Reshaping a nanobody against a YopX domain protein

The target is a YopX protein domain-containing protein from Helcococcus ovis, possibly just one domain of it. The site combines helix, loop and an exposed strand edge, with hydrophobic side chains lying among lysines and glutamates.

Target sequence: MNIILCLSKNKGFTFFNQRQSFDRNMIFDMIMHVNNRKLYISNYTKKLFDNLEINLENIFVLDKHNKEQIGEDDFIFIEKKEELIFFENAPKEIVVYNWNREYPTDYYFEFDFSDYLKIKEECIVGNSHEEITKIVYKK

Starting nanobody: EVQLVESGGGVVQPGGSLRLSCVASRITYPLILMAWYRQTPGNQRDWLATINIVRMKVYADSVKGRFTVSRDNAKNTVYLQMNSLRPEDTALYYCRDEDNDYWGQGTLVTVSS

The predicted pose of the binder on its target:
Amino acid sequence: MNIILCLSKNKGFTFFNQRQSFDRNMIFDMIMHVNNRKLYISNYTKKLFDNLEINLENIFVLDKHNKEQIGEDDFIFIEKKEELIFFENAPKEIVVYNWNREYPTDYYFEFDFSDYLKIKEECIVGNSHEEITKIVYKK
Amino acid sequence: EVQLVESGGGVVQPGGSLRLSCVASRITYPLILMAWYRQTPGNQRDWLATINIVRMKVYADSVKGRFTVSRDNAKNTVYLQMNSLRPEDTALYYCRDEDNDYWGQGTLVTVSS
Repeated sequence: MNIILCLSKNKGFTFFNQRQSFDRNMIFDMIMHVNNRKLYISNYTKKLFDNLEINLENIFVLDKHNKEQIGEDDFIFIEKKEELIFFENAPKEIVVYNWNREYPTDYYFEFDFSDYLKIKEECIVGNSHEEITKIVYKK
Repeated sequence: EVQLVESGGGVVQPGGSLRLSCVASRITYPLILMAWYRQTPGNQRDWLATINIVRMKVYADSVKGRFTVSRDNAKNTVYLQMNSLRPEDTALYYCRDEDNDYWGQGTLVTVSS
């Protein structure tokens, strides 16, 4: 399975246990990156997607009781620390969207990428952000 | 029933270091998501750090840069390395199995001169 997450410049991803930001162009890029593969999102993320009127056949809601349904090539988009429960094995691909800003942060993400190769780093022009950095790591 | 036992607490001077261990036993399932918390008398337990079985880590702002969570999956053990300890770090420290909501009994850390 594969992971997608958003981080601030200082590797934070929440403040008051809420997402620090979102961007419609970043979400569209994520959807295009996943392509026809399955994208799993939390109920928290589903609410954002509903407000943005995003409803695609390849988007599924995470279910703690059905973790085995998540396939080897599927993506999980995480926004909160509790969602790390879905990773029983090291992800094959890690996609990081960096806001390129320092946001107020209560929770900081850390992972050792030494077993991964950075295969892509590109700039995305955001809807509400001048520049979002997309980094793709593969095992 | 899983049993979590913390150890490594003690008395240390400000600026000192301690390493806490959380040993899990009676396990019938993998420990996917483990965390450290602390509690002072009369207060709620404060979350400090989380680590999943593939060593993705999340830290609270209060401990980032000073505390390091790690794990040895072969020993079913989670660690908390605490550096640059301050008097406000004085607390009872707990590990928790976040998936199944089991807590250890805690280990006391006292930071004082």

Numbering runs sequentially along each chain, not by an antibody scheme. Every structure and outcome here is a computed view of the interface, not a laboratory measurement.

The nanobody leads with CDR2, whose backbone pairs with the target strand at Y108 and E110, while CDR1 and CDR3 meet the target around I85. Each candidate is made from the template, meaning the best design so far, and replacements are always in the binder.

What happens with M56N and Y59M together? M56 sits among target I3, L84, F87, P91, F109 and F111, while Y59 hydrogen-bonds to target Y108 and E110. Predicted binding is far weaker, and no reliable pose emerges. Polar asparagine probably suits that hydrophobic pocket poorly, though this pair cannot separate the two effects.

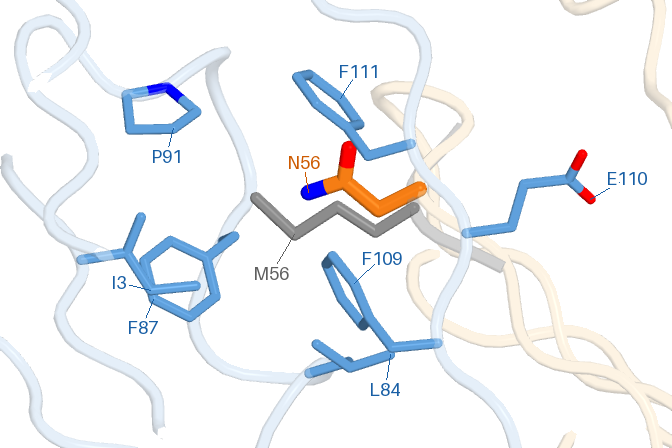
M56N laid onto the template's pose, with the old side chain gray, the new one orange, and target residues including F87, F109 and F111 blue. Throughout, dashed lines are the polar contacts of just the one model drawn; the text follows the consensus of the predictions, so the two can differ.

How about V54H, M56F and K57Y? V54 touches target N89 and A90, M56 occupies the pocket, and K57 pairs backbones with target E110. The candidate ranks far lower. H54 hydrogen-bonds to the target loop's backbone and Y57 keeps the pairing, but F56 trades target I3 and L84 for I94. A rigid ring may fit less well than flexible methionine.

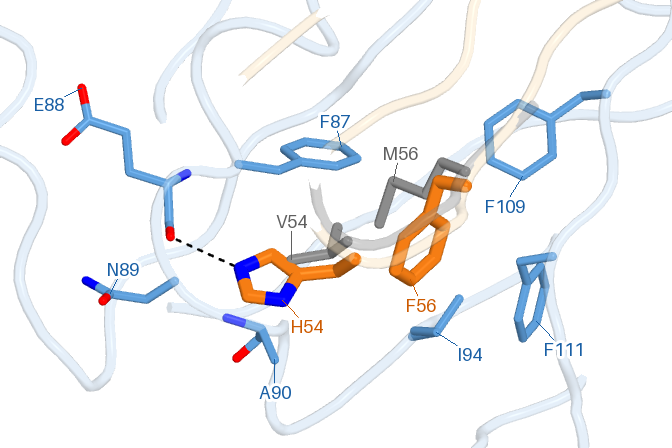
M56F and V54H near target F87, E88, A90 and I94.

What does T50D do, where the threonine only grazes target K81? The calculation favors it, and it becomes the template. D50 forms a salt bridge with K81, so the likely benefit over threonine is a complementary charge beside the lysine.

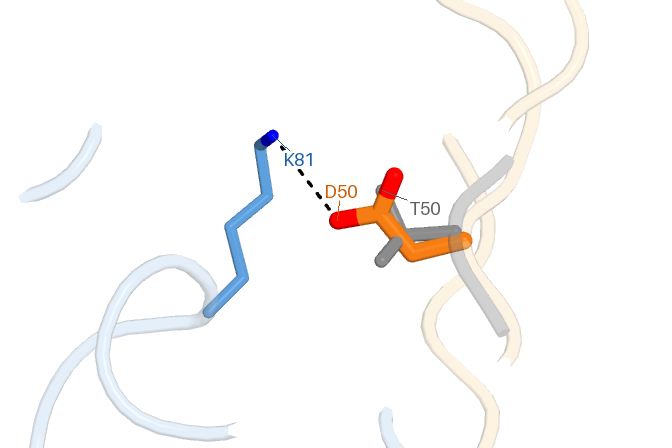
T50D beside target K81.

Does V58L change anything, given that the valine rests on target K81 and Y107? The ranking stays about level, so the template is retained. L58 reaches target F13, L84 and F109 but leaves Y107. Contacts lost by binder W47, N52 and D61 may offset that reach.

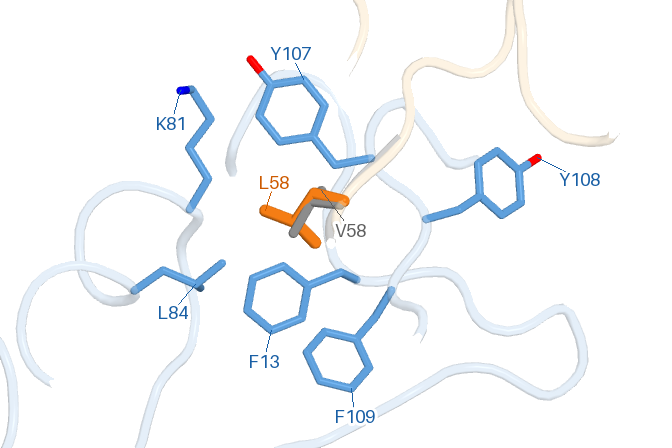
V58L among target F13, K81, L84, Y107 and F109.

What about I53R, at an isoleucine lying against target E88? Predicted binding is essentially unchanged, and the replacement is not kept. Arginine also lies against E88 without forming a salt bridge, which may be why its charge adds nothing evident.

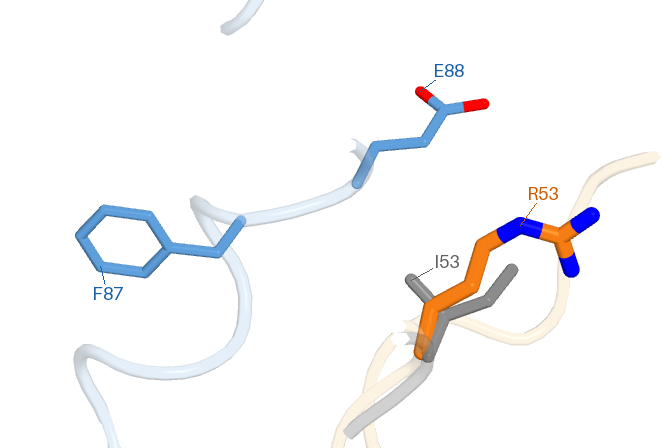
I53R near target F87 and E88.

How does Y59G fare? The tyrosine pairs backbones with target Y108 and both touches and hydrogen-bonds to E110. This candidate is strongly disfavored, with no dependable placement on the target. Glycine removes the side-chain packing and probably loosens the backbone that pairs with the strand.

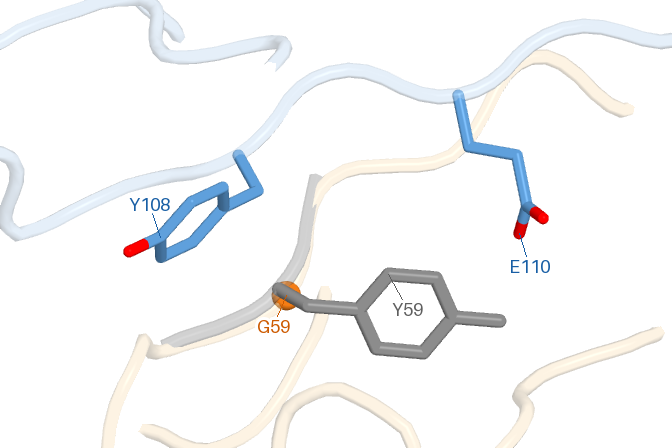
Y59G laid onto the template's pose beside target Y108 and E110.

What follows from I32E with D50E? I32 contacts target I85 and E88, and D50 holds the salt bridge to K81. The pair is predicted to bind far more weakly, and its pose is uncertain. E32 could repel target E88, although the longer acid at position 50 may also fit badly.

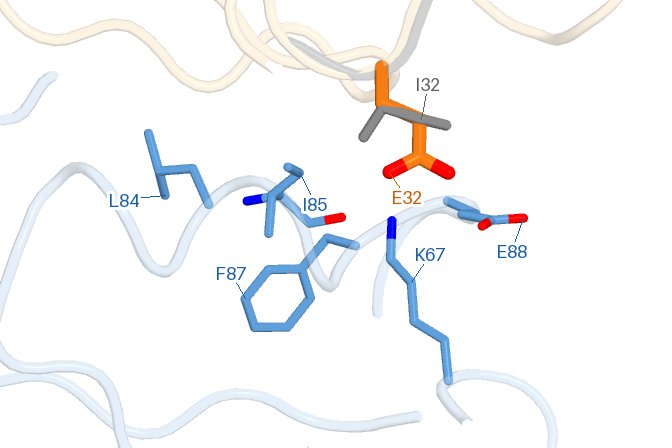
I32E laid onto the template's pose near target K67, I85 and E88.

What if I32V, I53M and V54T come together? The original residues cover target I85, E88, N89 and A90. The ranking drops steeply, and the model settles on no convincing complex. A shorter side chain at 32 and a more polar one at 54 might erode packing, but no single replacement can be blamed.

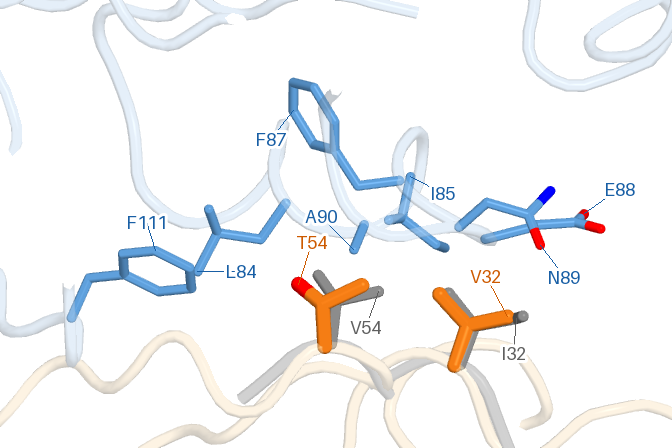
V54T and I32V laid onto the template's pose near target I85, E88, N89 and A90.

How do I32R, M56E and K57S play out? These positions meet target I85 and E88, the hydrophobic pocket, and E110, respectively. Modelled binding is much weaker, with no trustworthy pose to inspect. Burying glutamate among phenylalanines is a plausible cause, since a charge is costly to take out of water, but the other replacements may contribute.

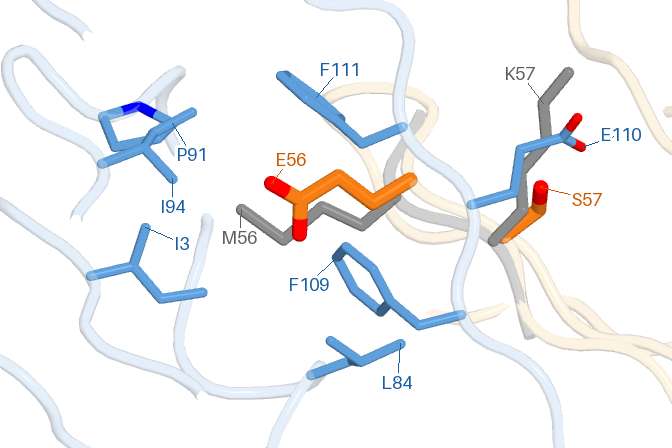
M56E and K57S laid onto the template's pose near target I3, F109, E110 and F111.

What is the effect of D99A in CDR3? The aspartate forms salt bridges with target K64 and K67, makes a backbone hydrogen bond to that same K64, and touches I85. The calculation shows no real preference, and D99 stays. Alanine keeps only the I85 contact, suggesting that those polar interactions add little net benefit, perhaps because water competes for them.

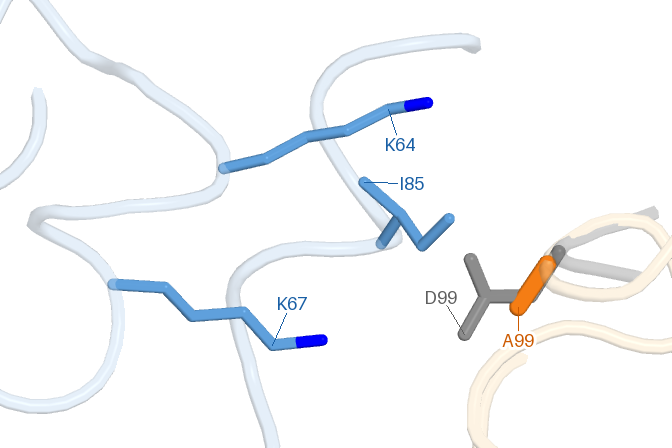
D99A near target K64, K67 and I85.

Where do V54M, K57R and Y59W lead? V54 lies on target N89 and A90, while K57 and Y59 flank target E110. The candidate ranks far below the template. M54 keeps its loop contacts and the backbone pairing survives, but R57 stops packing against E110, and W59 adds packing on Y108 while losing the hydrogen bond to E110. These modest shifts do not clearly explain so large a drop.

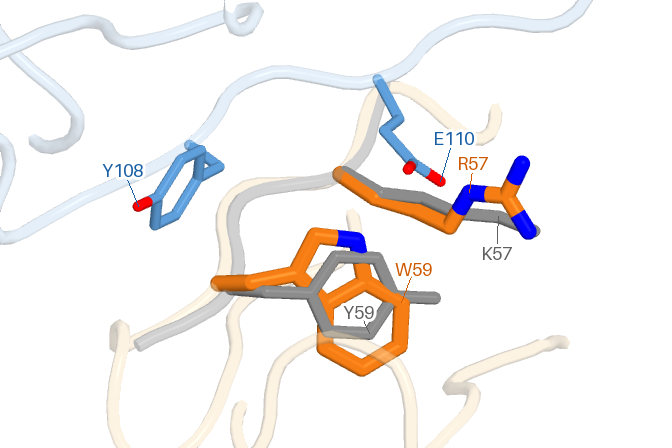
Y59W and K57R beside target Y108 and E110.

And Y59F, which takes the hydroxyl from a tyrosine hydrogen-bonded to target E110? Predicted binding holds about steady, leaving the template as it is. F59 still pairs with the backbone of target Y108 and rests against E110. Set beside the glycine result, this suggests that a substantial side chain matters more than the hydroxyl.

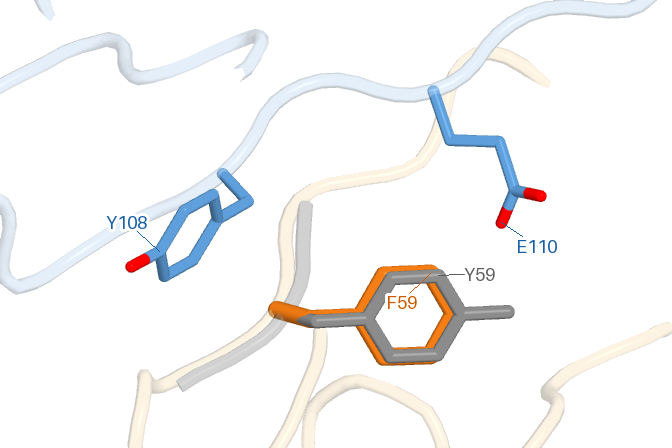
Y59F beside target Y108 and E110.

What comes of K57H, where the lysine leans on target E110 and pairs with its backbone? Predicted binding is weaker. Histidine preserves both contacts, while binder Y59 loses its hydrogen bond to E110. Since Y59F gives up that bond without penalty, the contacts leave this result unexplained.

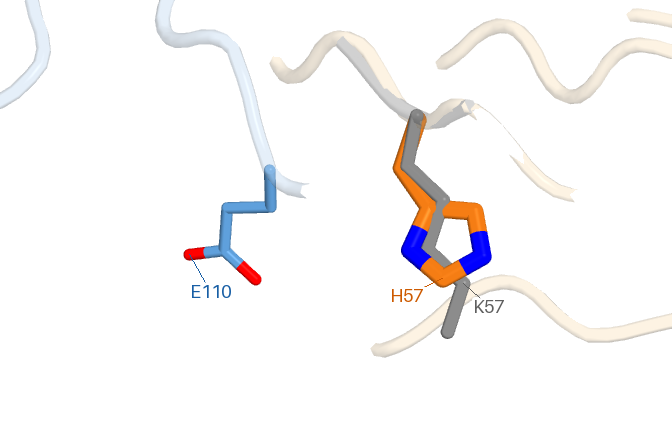
K57H beside target E110.

What happens when I32L joins I53R and V58L? I32 touches target I85 and E88, I53 touches E88, and V58 touches K81 and Y107. The combination ranks higher, and all three replacements enter the template. L32 adds target K67, R53 stays on E88, and L58 reaches F13, L84 and F109, this time keeping Y107. Elsewhere, binder E98 gains a salt bridge to target K81, while binder D61 lets go of target D106. Fuller hydrophobic packing may explain the gain. I53R and V58L are each neutral alone, so it could come from I32L or from the replacements acting together.

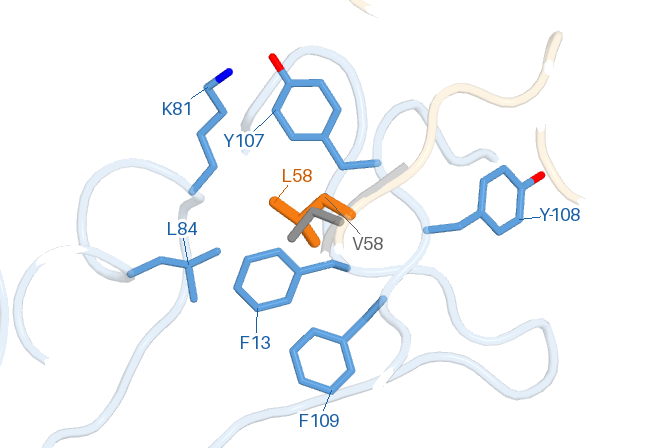
V58L surrounded by target F13, K81, L84, Y107 and F109.

How does the interface take L33I, D50W and N52F? L33 rests on target L84 and I85, D50 pairs with K81, and N52 hydrogen-bonds to the backbone of L84. The calculation heavily disfavors this candidate and cannot place it with confidence. Two large rings may crowd the helix, and a phenylalanine side chain cannot supply asparagine's hydrogen bond.

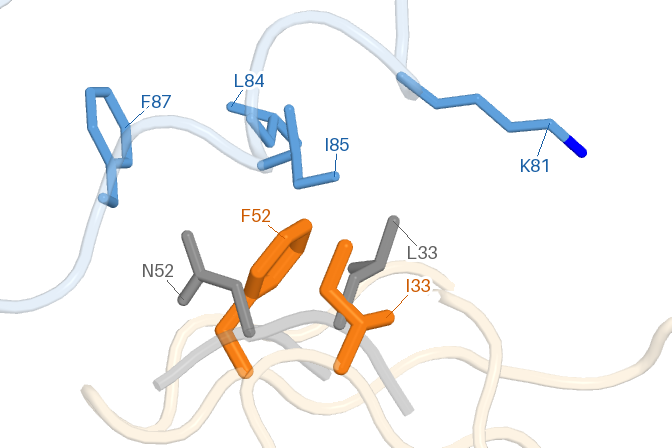
N52F and L33I laid onto the template's pose near target K81, L84 and I85.

What about D50G with Y59M? D50 has its salt bridge to target K81, and Y59 bonds to target Y108 and E110. The pair is predicted to bind more tightly and becomes the template. G50 makes no lasting contact, and binder E98 also loses its bridge to K81, while M59 retains the backbone pairing and the packing on E110. In the framework, W47 regains target K81, A60 meets Y107, and D61 recovers its backbone bond to D106. Glycine may give the framework room to settle, outweighing the lost charge pairs, though neither replacement is tested alone. The result also points toward M56N as the trouble in the first candidate.

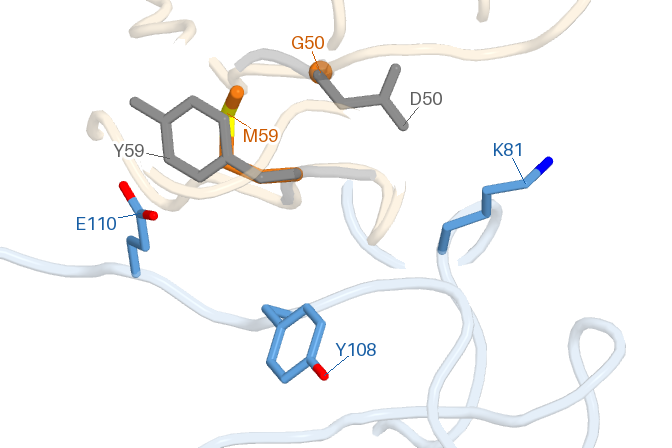
Y59M and D50G near target K81, Y108 and E110.

This design is the best overall, carrying I32L, T50G, I53R, V58L and Y59M relative to the start. It ranks far above the starting nanobody, and its interface is predicted with confidence.

Final nanobody: EVQLVESGGGVVQPGGSLRLSCVASRITYPLLLMAWYRQTPGNQRDWLAGINRVRMKLMADSVKGRFTVSRDNAKNTVYLQMNSLRPEDTALYYCRDEDNDYWGQGTLVTVSS

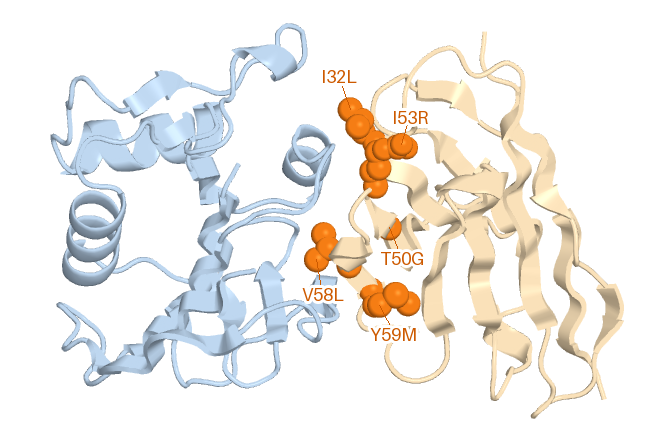
The final complex, with the target pale blue, the binder pale orange, and side chains that differ from the start as orange spheres.

So what does this target want? The predictions favor a binder whose backbone at 57, 59 and 61 pairs with target E110, Y108 and D106, with methionine at 56 in the hydrophobic pocket and leucine at 58 reaching toward target F13 and F109. Lysine is preferred to histidine at 57. Position 59 appears to need a side chain that packs against target E110, and tyrosine, phenylalanine and methionine all serve. Along the helix and loop, the favored design has aliphatic residues at 32, 33 and 54, and asparagine at 52 bonding to the target backbone.

Salt bridges appear more negotiable. Aspartate outranks threonine at 50, yet the best design has glycine there, and changing the charge at 53 or 99 alone makes little difference. The predictions argue against glycine at 59. Less certainly, because the evidence comes from combined replacements, they also discourage polar, charged or aromatic substitutes for M56, a charge at 32, and bulky rings at 50 and 52.